Nanobody substitutions against the PAN1 EH domain

Target, the EH domain of actin cytoskeleton-regulatory complex protein PAN1 from Kluyveromyces lactis: DQAKFEKLFRSVVTPGSNTITGDQCRNILVKSGLQPHQLAKIWTLSDTNKAGVLLFPEFALAMYLVNSVLQGDSIPYELDSRTKAEVSSF

Starting nanobody (VHH): EVQLVESGGGVVQPGGSLRLSCAASGFTSSSYDMYWYRQAAGIERELIATITSDGSTYYVDSVKGRFTISRDNSENTMYLQMNSLRAEDTGLYYCARAGPGSFEPDYWGQGTLVTVSS

This is the structural model for those sequences.
């Protein structure tokens, strides 16, 4: 899972960059079948550093949330403190 | 001023075809991801098709294989070709521009009505 997400991340980000922009991420995530308002909520949750771009751990979180919603779960209002700390520590 | 104007809606029998147009002004359509949304009576608008600035396309399952989104950059116009129309395709169709760095639209057209009925 992580290796698959890392390969996808590397395929989309600008060579040499460690971050994915909102426009780059939209190109991936619109293909999920989720509506844009759902993806926007997932993006906001995943951007734990509020940087306007995602580092790989934040991108992996976004992919996890997309897959969770596709399996029938709801988008959480907020991340729990442990998840937020783990993702943002990178 | 950014404007999006849809046209091409109408009444069509099941199995028929329509082509919708979205004329953009105030911005270069090819520089943005653009959307088509559909709204049936009594429900929220739903995204049905996307064309990205690099020309990639995406469709929701309910229209995949029947609808084609495209863009004519010389006319600053986006299109939705709708084939094999079904009664459930009836609704208001909106084009929209994806906000820069965002997933959600920042500008919408006024909508064009498509009615599929025998």
């Amino acid at each position: 899972d992580q290796a698959k997400f890392e390969k996808l991340f590397r395929s989309v980000v600008t060579p040499g960059s460690n971050t994915i922009t909102g426009d780059q991420c939209r190109n991936i995530l619109v293909k999920s079948g989720l509506q844009p308002h759902q993806l926007a909520k997932i993006w906001t949750l995943s951007d734990t550093n509020k940087a306007g771009v995602l580092l790989f751990p934040e991108f992996a979180l976004a992919m996890y949330l997309v897959n969770s919603v596709l399996q029938g779960d709801s988008i959480p209002y907020e991340l729990d403190s442990r998840t937020k700390a783990e993702v943002s520590s990178f | 001023e950014v404007q999006l104007v849809e046209s091409g809606g109408g009444v069509v029998q099941p199995g028929g075809s329509l082509r919708l147009s979205c004329a953009a002004s105030g911005f270069t359509s090819s520089s943005y991801d653009m959307y088509w949304y559909r709204q049936a009576a009594g429900i929220e608008r739903e995204l049905i098709a996307t064309i990205t600035s690099d020309g990639s396309t995406y469709y929701v399952d309910s229209v995949k294989g029947r609808f084609t989104i495209s863009r004519d950059n010389s006319e600053n116009t986006m299109y939705l070709q709708m084939n094999s129309l079904r009664a459930e395709d009836t609704g208001l169709y909106y084009c929209a521009r994806a906000g820069p760095g965002s997933f959600e639209p920042d500008y919408w057209g006024q909508g064009t009505l498509v009615t599929v009925s025998s």

The target site is mostly helical, comprising Gly22, Asp23, Arg26, Asn27, Leu29, Val30, Lys31, Pro36, His37, Leu39, Ala40 and Trp43, with Thr21 and Gln35 in loops. Both chains are numbered sequentially, without an antibody numbering scheme. All structures and binding outcomes here are computed, and none has been checked by experiment. Each mutant is made from the parent sequence, meaning the best nanobody at that point.

1. G101R replaces a CDR3 glycine that makes a backbone hydrogen bond to target Asp23. Predicted binding is weaker. The mutant cannot be placed reliably on the target, so its contacts are unknown; a long side chain may suit this part of the loop poorly.

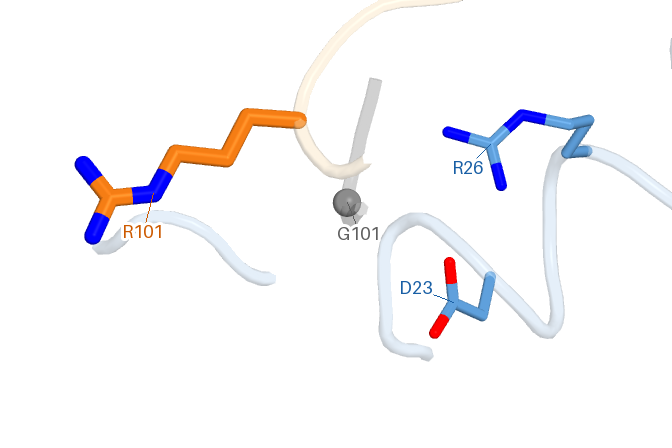
G101R with target Asp23 and Arg26, showing the old residue in gray, the new one in orange and the target in blue. The close-ups each come from a single predicted structure, whose polar contacts are dashed; the discussion ignores those that don't recur across predictions.

2. D33S changes the CDR1 aspartate that lies against target Arg26 and forms a salt bridge with it. The substitution is expected to hurt. No dependable binding mode emerges, plausibly because serine gives up the charge pairing and offers little surface in return.

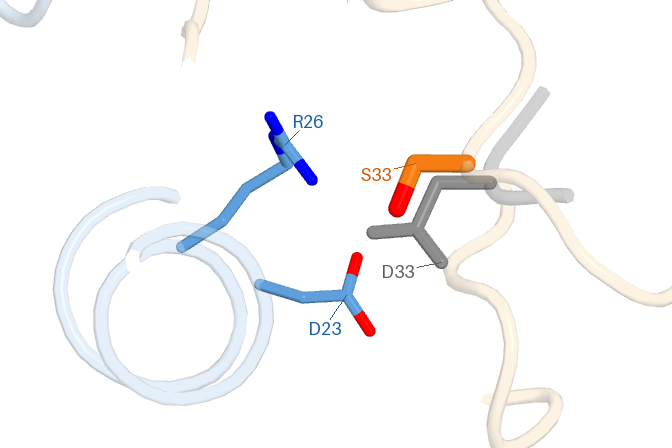
D33S with target Asp23 and Arg26.

3. D33Y/F103R/E104Y alters that aspartate and two CDR3 residues. Phe103 sits among target Cys25, Arg26, Leu29, Pro36, Leu39, Ala40 and Trp43, while Glu104 touches target His37 and Ala40. Predicted binding is much weaker, and the placement is uncertain. Putting a charge in the largely hydrophobic pocket is a likely cause, though the substitutions cannot be judged separately.

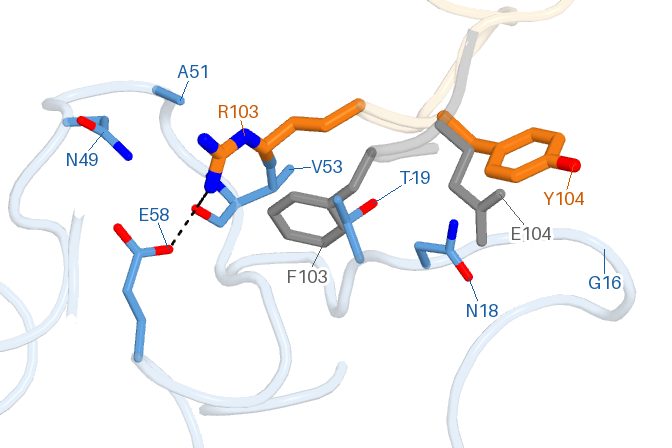
F103R/E104Y, with the parent overlaid on the mutant pose, near target Asn18, Thr19, Val53 and Glu58.

4. Y58H swaps the CDR2 tyrosine resting on target Val30 and Lys31. Predicted binding is essentially unchanged, and the parent sequence stays. Histidine reaches the same residues, suggesting that either ring serves.

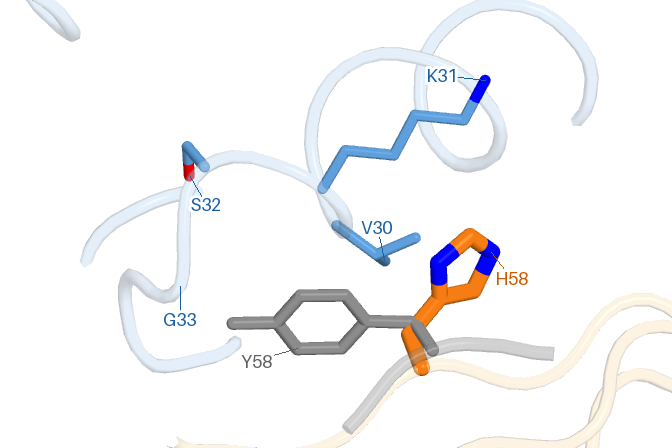
Y58H with target Val30, Lys31, Ser32 and Gly33.

5. D33V puts a branched hydrophobic residue in place of the salt-bridge partner of target Arg26. This is expected to hurt badly. The modelled complex is unreliable, but valine has no charge and is probably too short to compensate through packing.

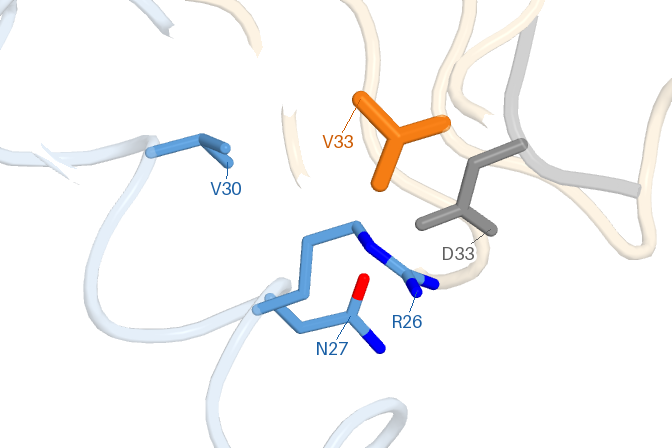
D33V with target Arg26, Asn27 and Val30.

6. S102K replaces a CDR3 serine that has a backbone hydrogen bond to target Arg26. Predicted binding is much stronger, and the mutant becomes the parent sequence. Lysine keeps that bond, and binder Glu104 now also touches target Pro36. The lysine gains no partner of its own, so the contacts do not explain the size of the gain.

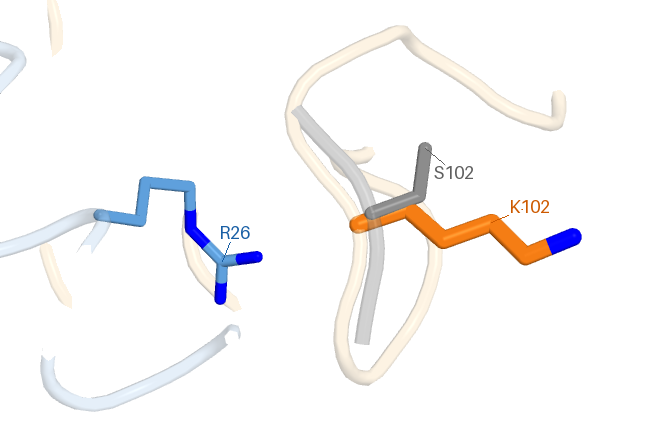
S102K with target Arg26.

7. A98P changes a CDR3 alanine in contact with target Arg26. It is expected to help and is carried forward. Proline touches the same arginine, so the benefit may come from its ring restricting the backbone to a suitable loop shape.

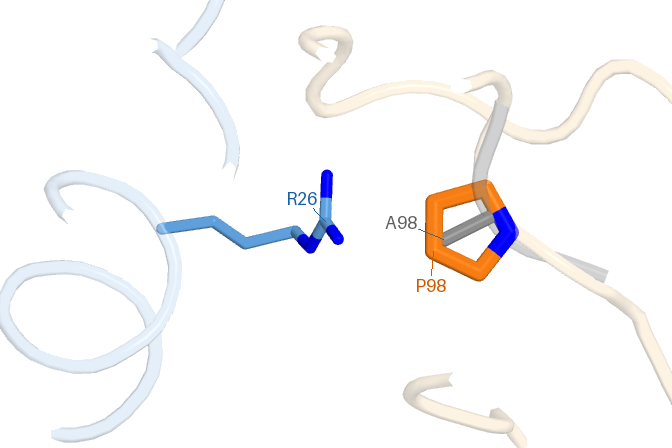
A98P with target Arg26.

8. D33W exchanges the aspartate paired with target Arg26 for a large aromatic residue. Predicted binding is about level, and the parent sequence is retained. Tryptophan spreads over target Arg26, Asn27 and Val30, and binder Gly99 gains a backbone hydrogen bond to that arginine. Binder Pro98 and Phe103 lose touch with target Arg26 and Cys25, respectively. Broader packing appears to offset the lost salt bridge.

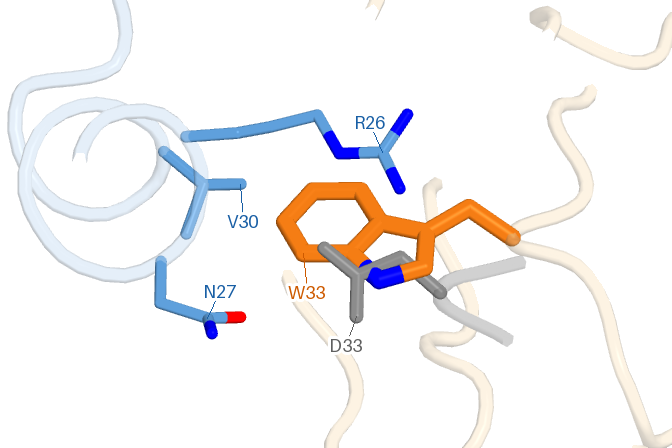
D33W with target Arg26, Asn27 and Val30.

9. G101N adds a small amide side chain where glycine bonds through the backbone to target Asp23. Little change in binding is expected, so the mutant is set aside. Asparagine keeps the bond, touches target Gly22 and hydrogen bonds to the backbone of both residues. Binder Asp33 loses its packing against target Arg26, which may cancel the gain.

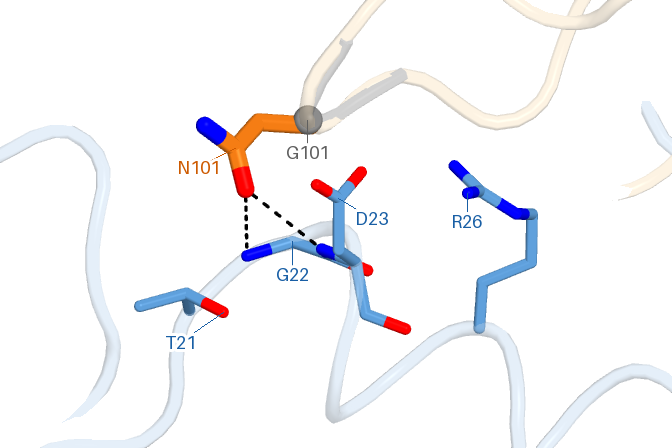
G101N with target Thr21, Gly22, Asp23 and Arg26.

10. D33W/G99P/G101N combines the previous two substitutions with a proline at Gly99, which only grazes target Asp23 and Arg26. Predicted binding is stronger, and all three enter the parent sequence. Trp33 covers target Arg26, Asn27 and Val30, Pro99 makes a backbone hydrogen bond to that arginine, and Asn101 both bonds to and lies against target Gly22 and Asp23. The Pro98 and Phe103 contacts lost in mutant 8 are lost again. Proline may steady the loop, but without a G99P single mutant the credit belongs to the combination.

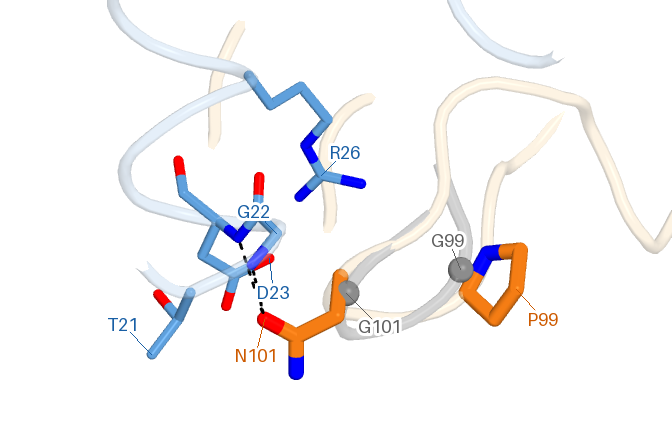
G99P/G101N with target Thr21, Gly22, Asp23 and Arg26.

11. N101T replaces the asparagine hydrogen bonded to target Gly22 and Asp23. Predicted binding becomes much weaker. Threonine loses those bonds and hardly reaches the target, although binder Tyr37 gains contact with target Pro36 and binder Pro100 a backbone bond to target Arg26. Since glycine is tolerated here, branching next to the backbone may be distorting the loop.

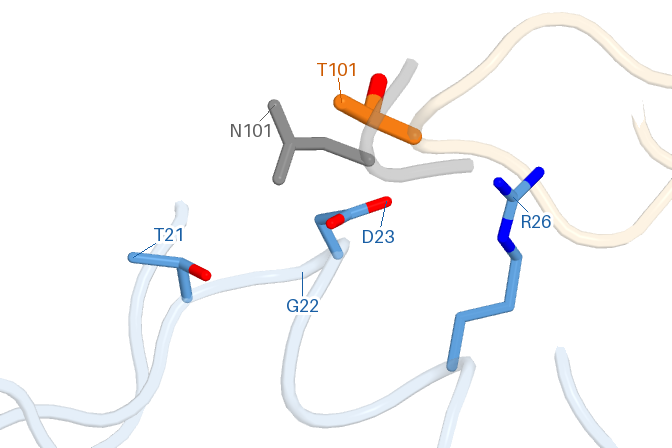
N101T with target Thr21, Gly22, Asp23 and Arg26.

12. K102T shortens the residue whose backbone bonds to target Arg26 and removes its charge. The change is expected to hurt. The bond survives, leaving no explanation in the contacts, though lysine's advantage over both serine and threonine suggests a role for length, charge or backbone preference.

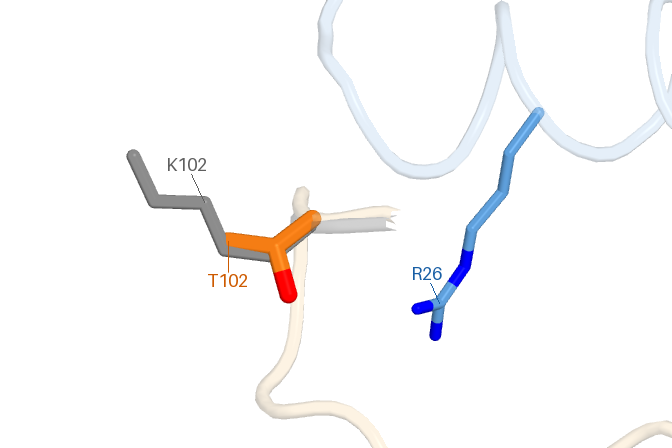
K102T with target Arg26.

13. W33S removes the ring covering target Arg26, Asn27 and Val30. Weaker binding is predicted. Serine hydrogen bonds to the arginine, and binder Thr50, Thr52 and Tyr58 pick up contacts with target Val30, Asn27 and Gly33, respectively. However, binder Pro99 loses its bond to target Arg26, and CDR3 loses packing against target Asp23 and Pro36. A small neutral residue again seems a poor substitute for charge or broad surface.

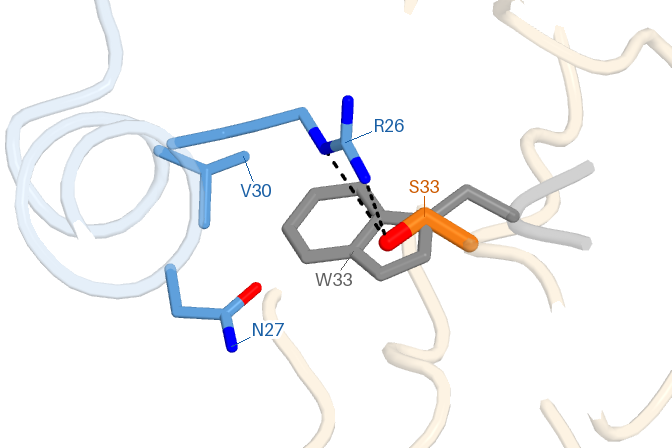
W33S with target Arg26, Asn27 and Val30.

14. P99D/K102D/F103D puts aspartate at two positions with backbone bonds to target Arg26 and in place of the pocket phenylalanine. Together they are expected to hurt greatly. No trustworthy complex is obtained. Burying a carboxylate would be costly and neighbouring negative charges could disturb the loop, but no single substitution can be blamed.

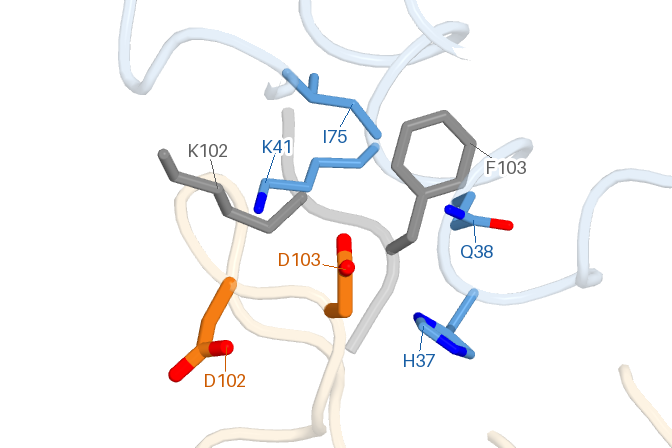
K102D/F103D, with the parent overlaid on the mutant pose, near target His37, Gln38, Lys41 and Ile75.

15. N101R places a long cationic side chain where asparagine bonds to the backbone of target Gly22 and Asp23. Predicted binding is weaker. Arginine still touches both, keeps its own backbone bond and forms a salt bridge with target Asp23, but the amide's hydrogen bonds are gone. As it also fares worse than glycine, the charge pair probably does not repay the cost of accommodating it.

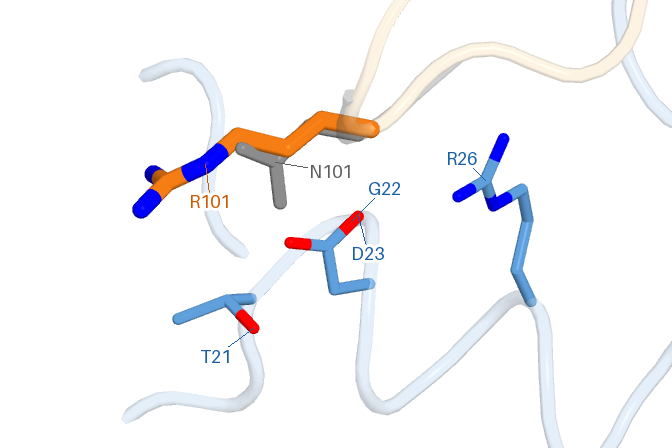
N101R with target Thr21, Gly22, Asp23 and Arg26.

16. E104Y changes the glutamate lying along target Pro36, His37 and Ala40. It is expected neither to help nor to hurt, and Glu104 stays. Tyrosine touches the proline and histidine but not the alanine, while binder Phe103 regains target Cys25. A negative charge seems unnecessary here.

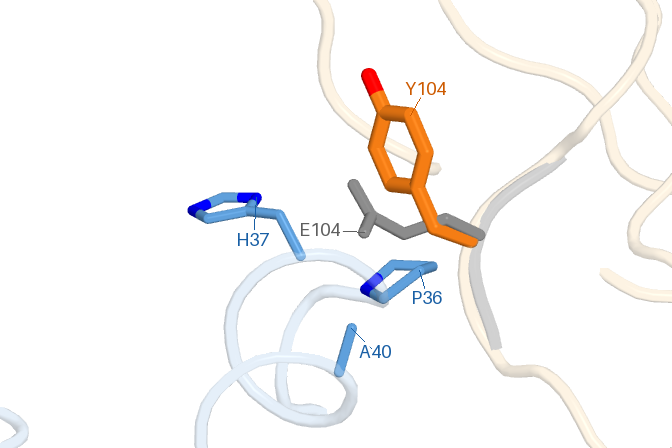
E104Y with target Pro36, His37 and Ala40.

17. W33D/P100Q/F103Y replaces the tryptophan over target Arg26, Asn27 and Val30, a proline that just brushes target Asp23 and Arg26, and the pocket phenylalanine. Much weaker binding is predicted, with no reliable placement. The pocket may not accept a hydroxyl, but lost tryptophan packing or a looser loop could also contribute.

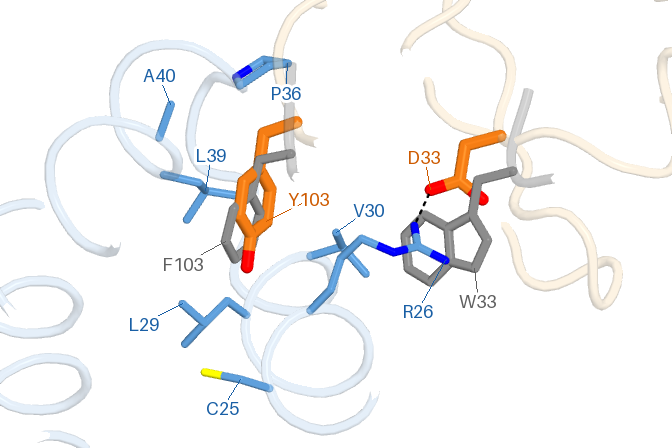
W33D/F103Y with target Arg26, Leu29, Val30, Pro36, Leu39 and Ala40.

The best design overall is mutant 10, which carries D33W/A98P/G99P/G101N/S102K and is predicted to bind much more strongly than the starting nanobody, with a confidently modelled interface.

Final sequence: EVQLVESGGGVVQPGGSLRLSCAASGFTSSSYWMYWYRQAAGIERELIATITSDGSTYYVDSVKGRFTISRDNSENTMYLQMNSLRAEDTGLYYCARPPPNKFEPDYWGQGTLVTVSS

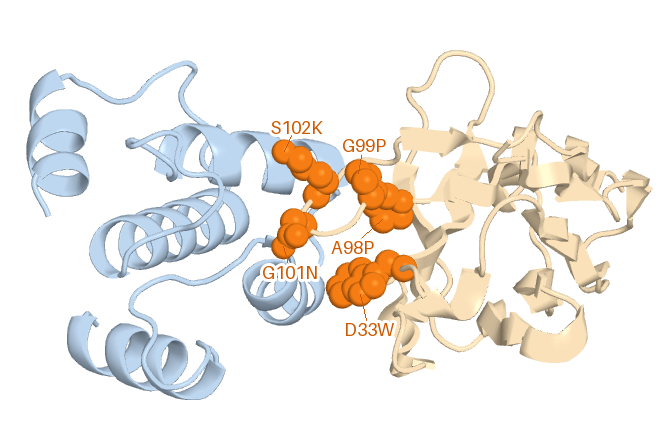
The final complex, with the target in pale blue, the nanobody in pale orange and side chains that differ from the start as orange spheres.

The predictions favor a binder whose CDR3 fills the target's hydrophobic pocket around Leu29, Leu39 and Trp43 while holding target Arg26 through backbone hydrogen bonds from positions 99 and 102. Phenylalanine at 103 is the safest pocket residue, although its replacements appear only alongside other substitutions. The preferred loop has proline at 98 and lysine at 102. Pro99 and Asn101, whose amide reaches the backbone of target Gly22 and Asp23, are favored in combination with Trp33.

Binder position 33 appears to need either an acid to pair with target Arg26 or a broad aromatic ring to cover it. Binder Tyr35 and Leu47 add contacts at target Pro36 but are untested, while position 58 tolerates histidine and 104 tyrosine. The predictions argue against serine or valine at 33, threonine or arginine at 101, small hydroxyl residues at 102 and, less certainly, charged or more polar residues at 103.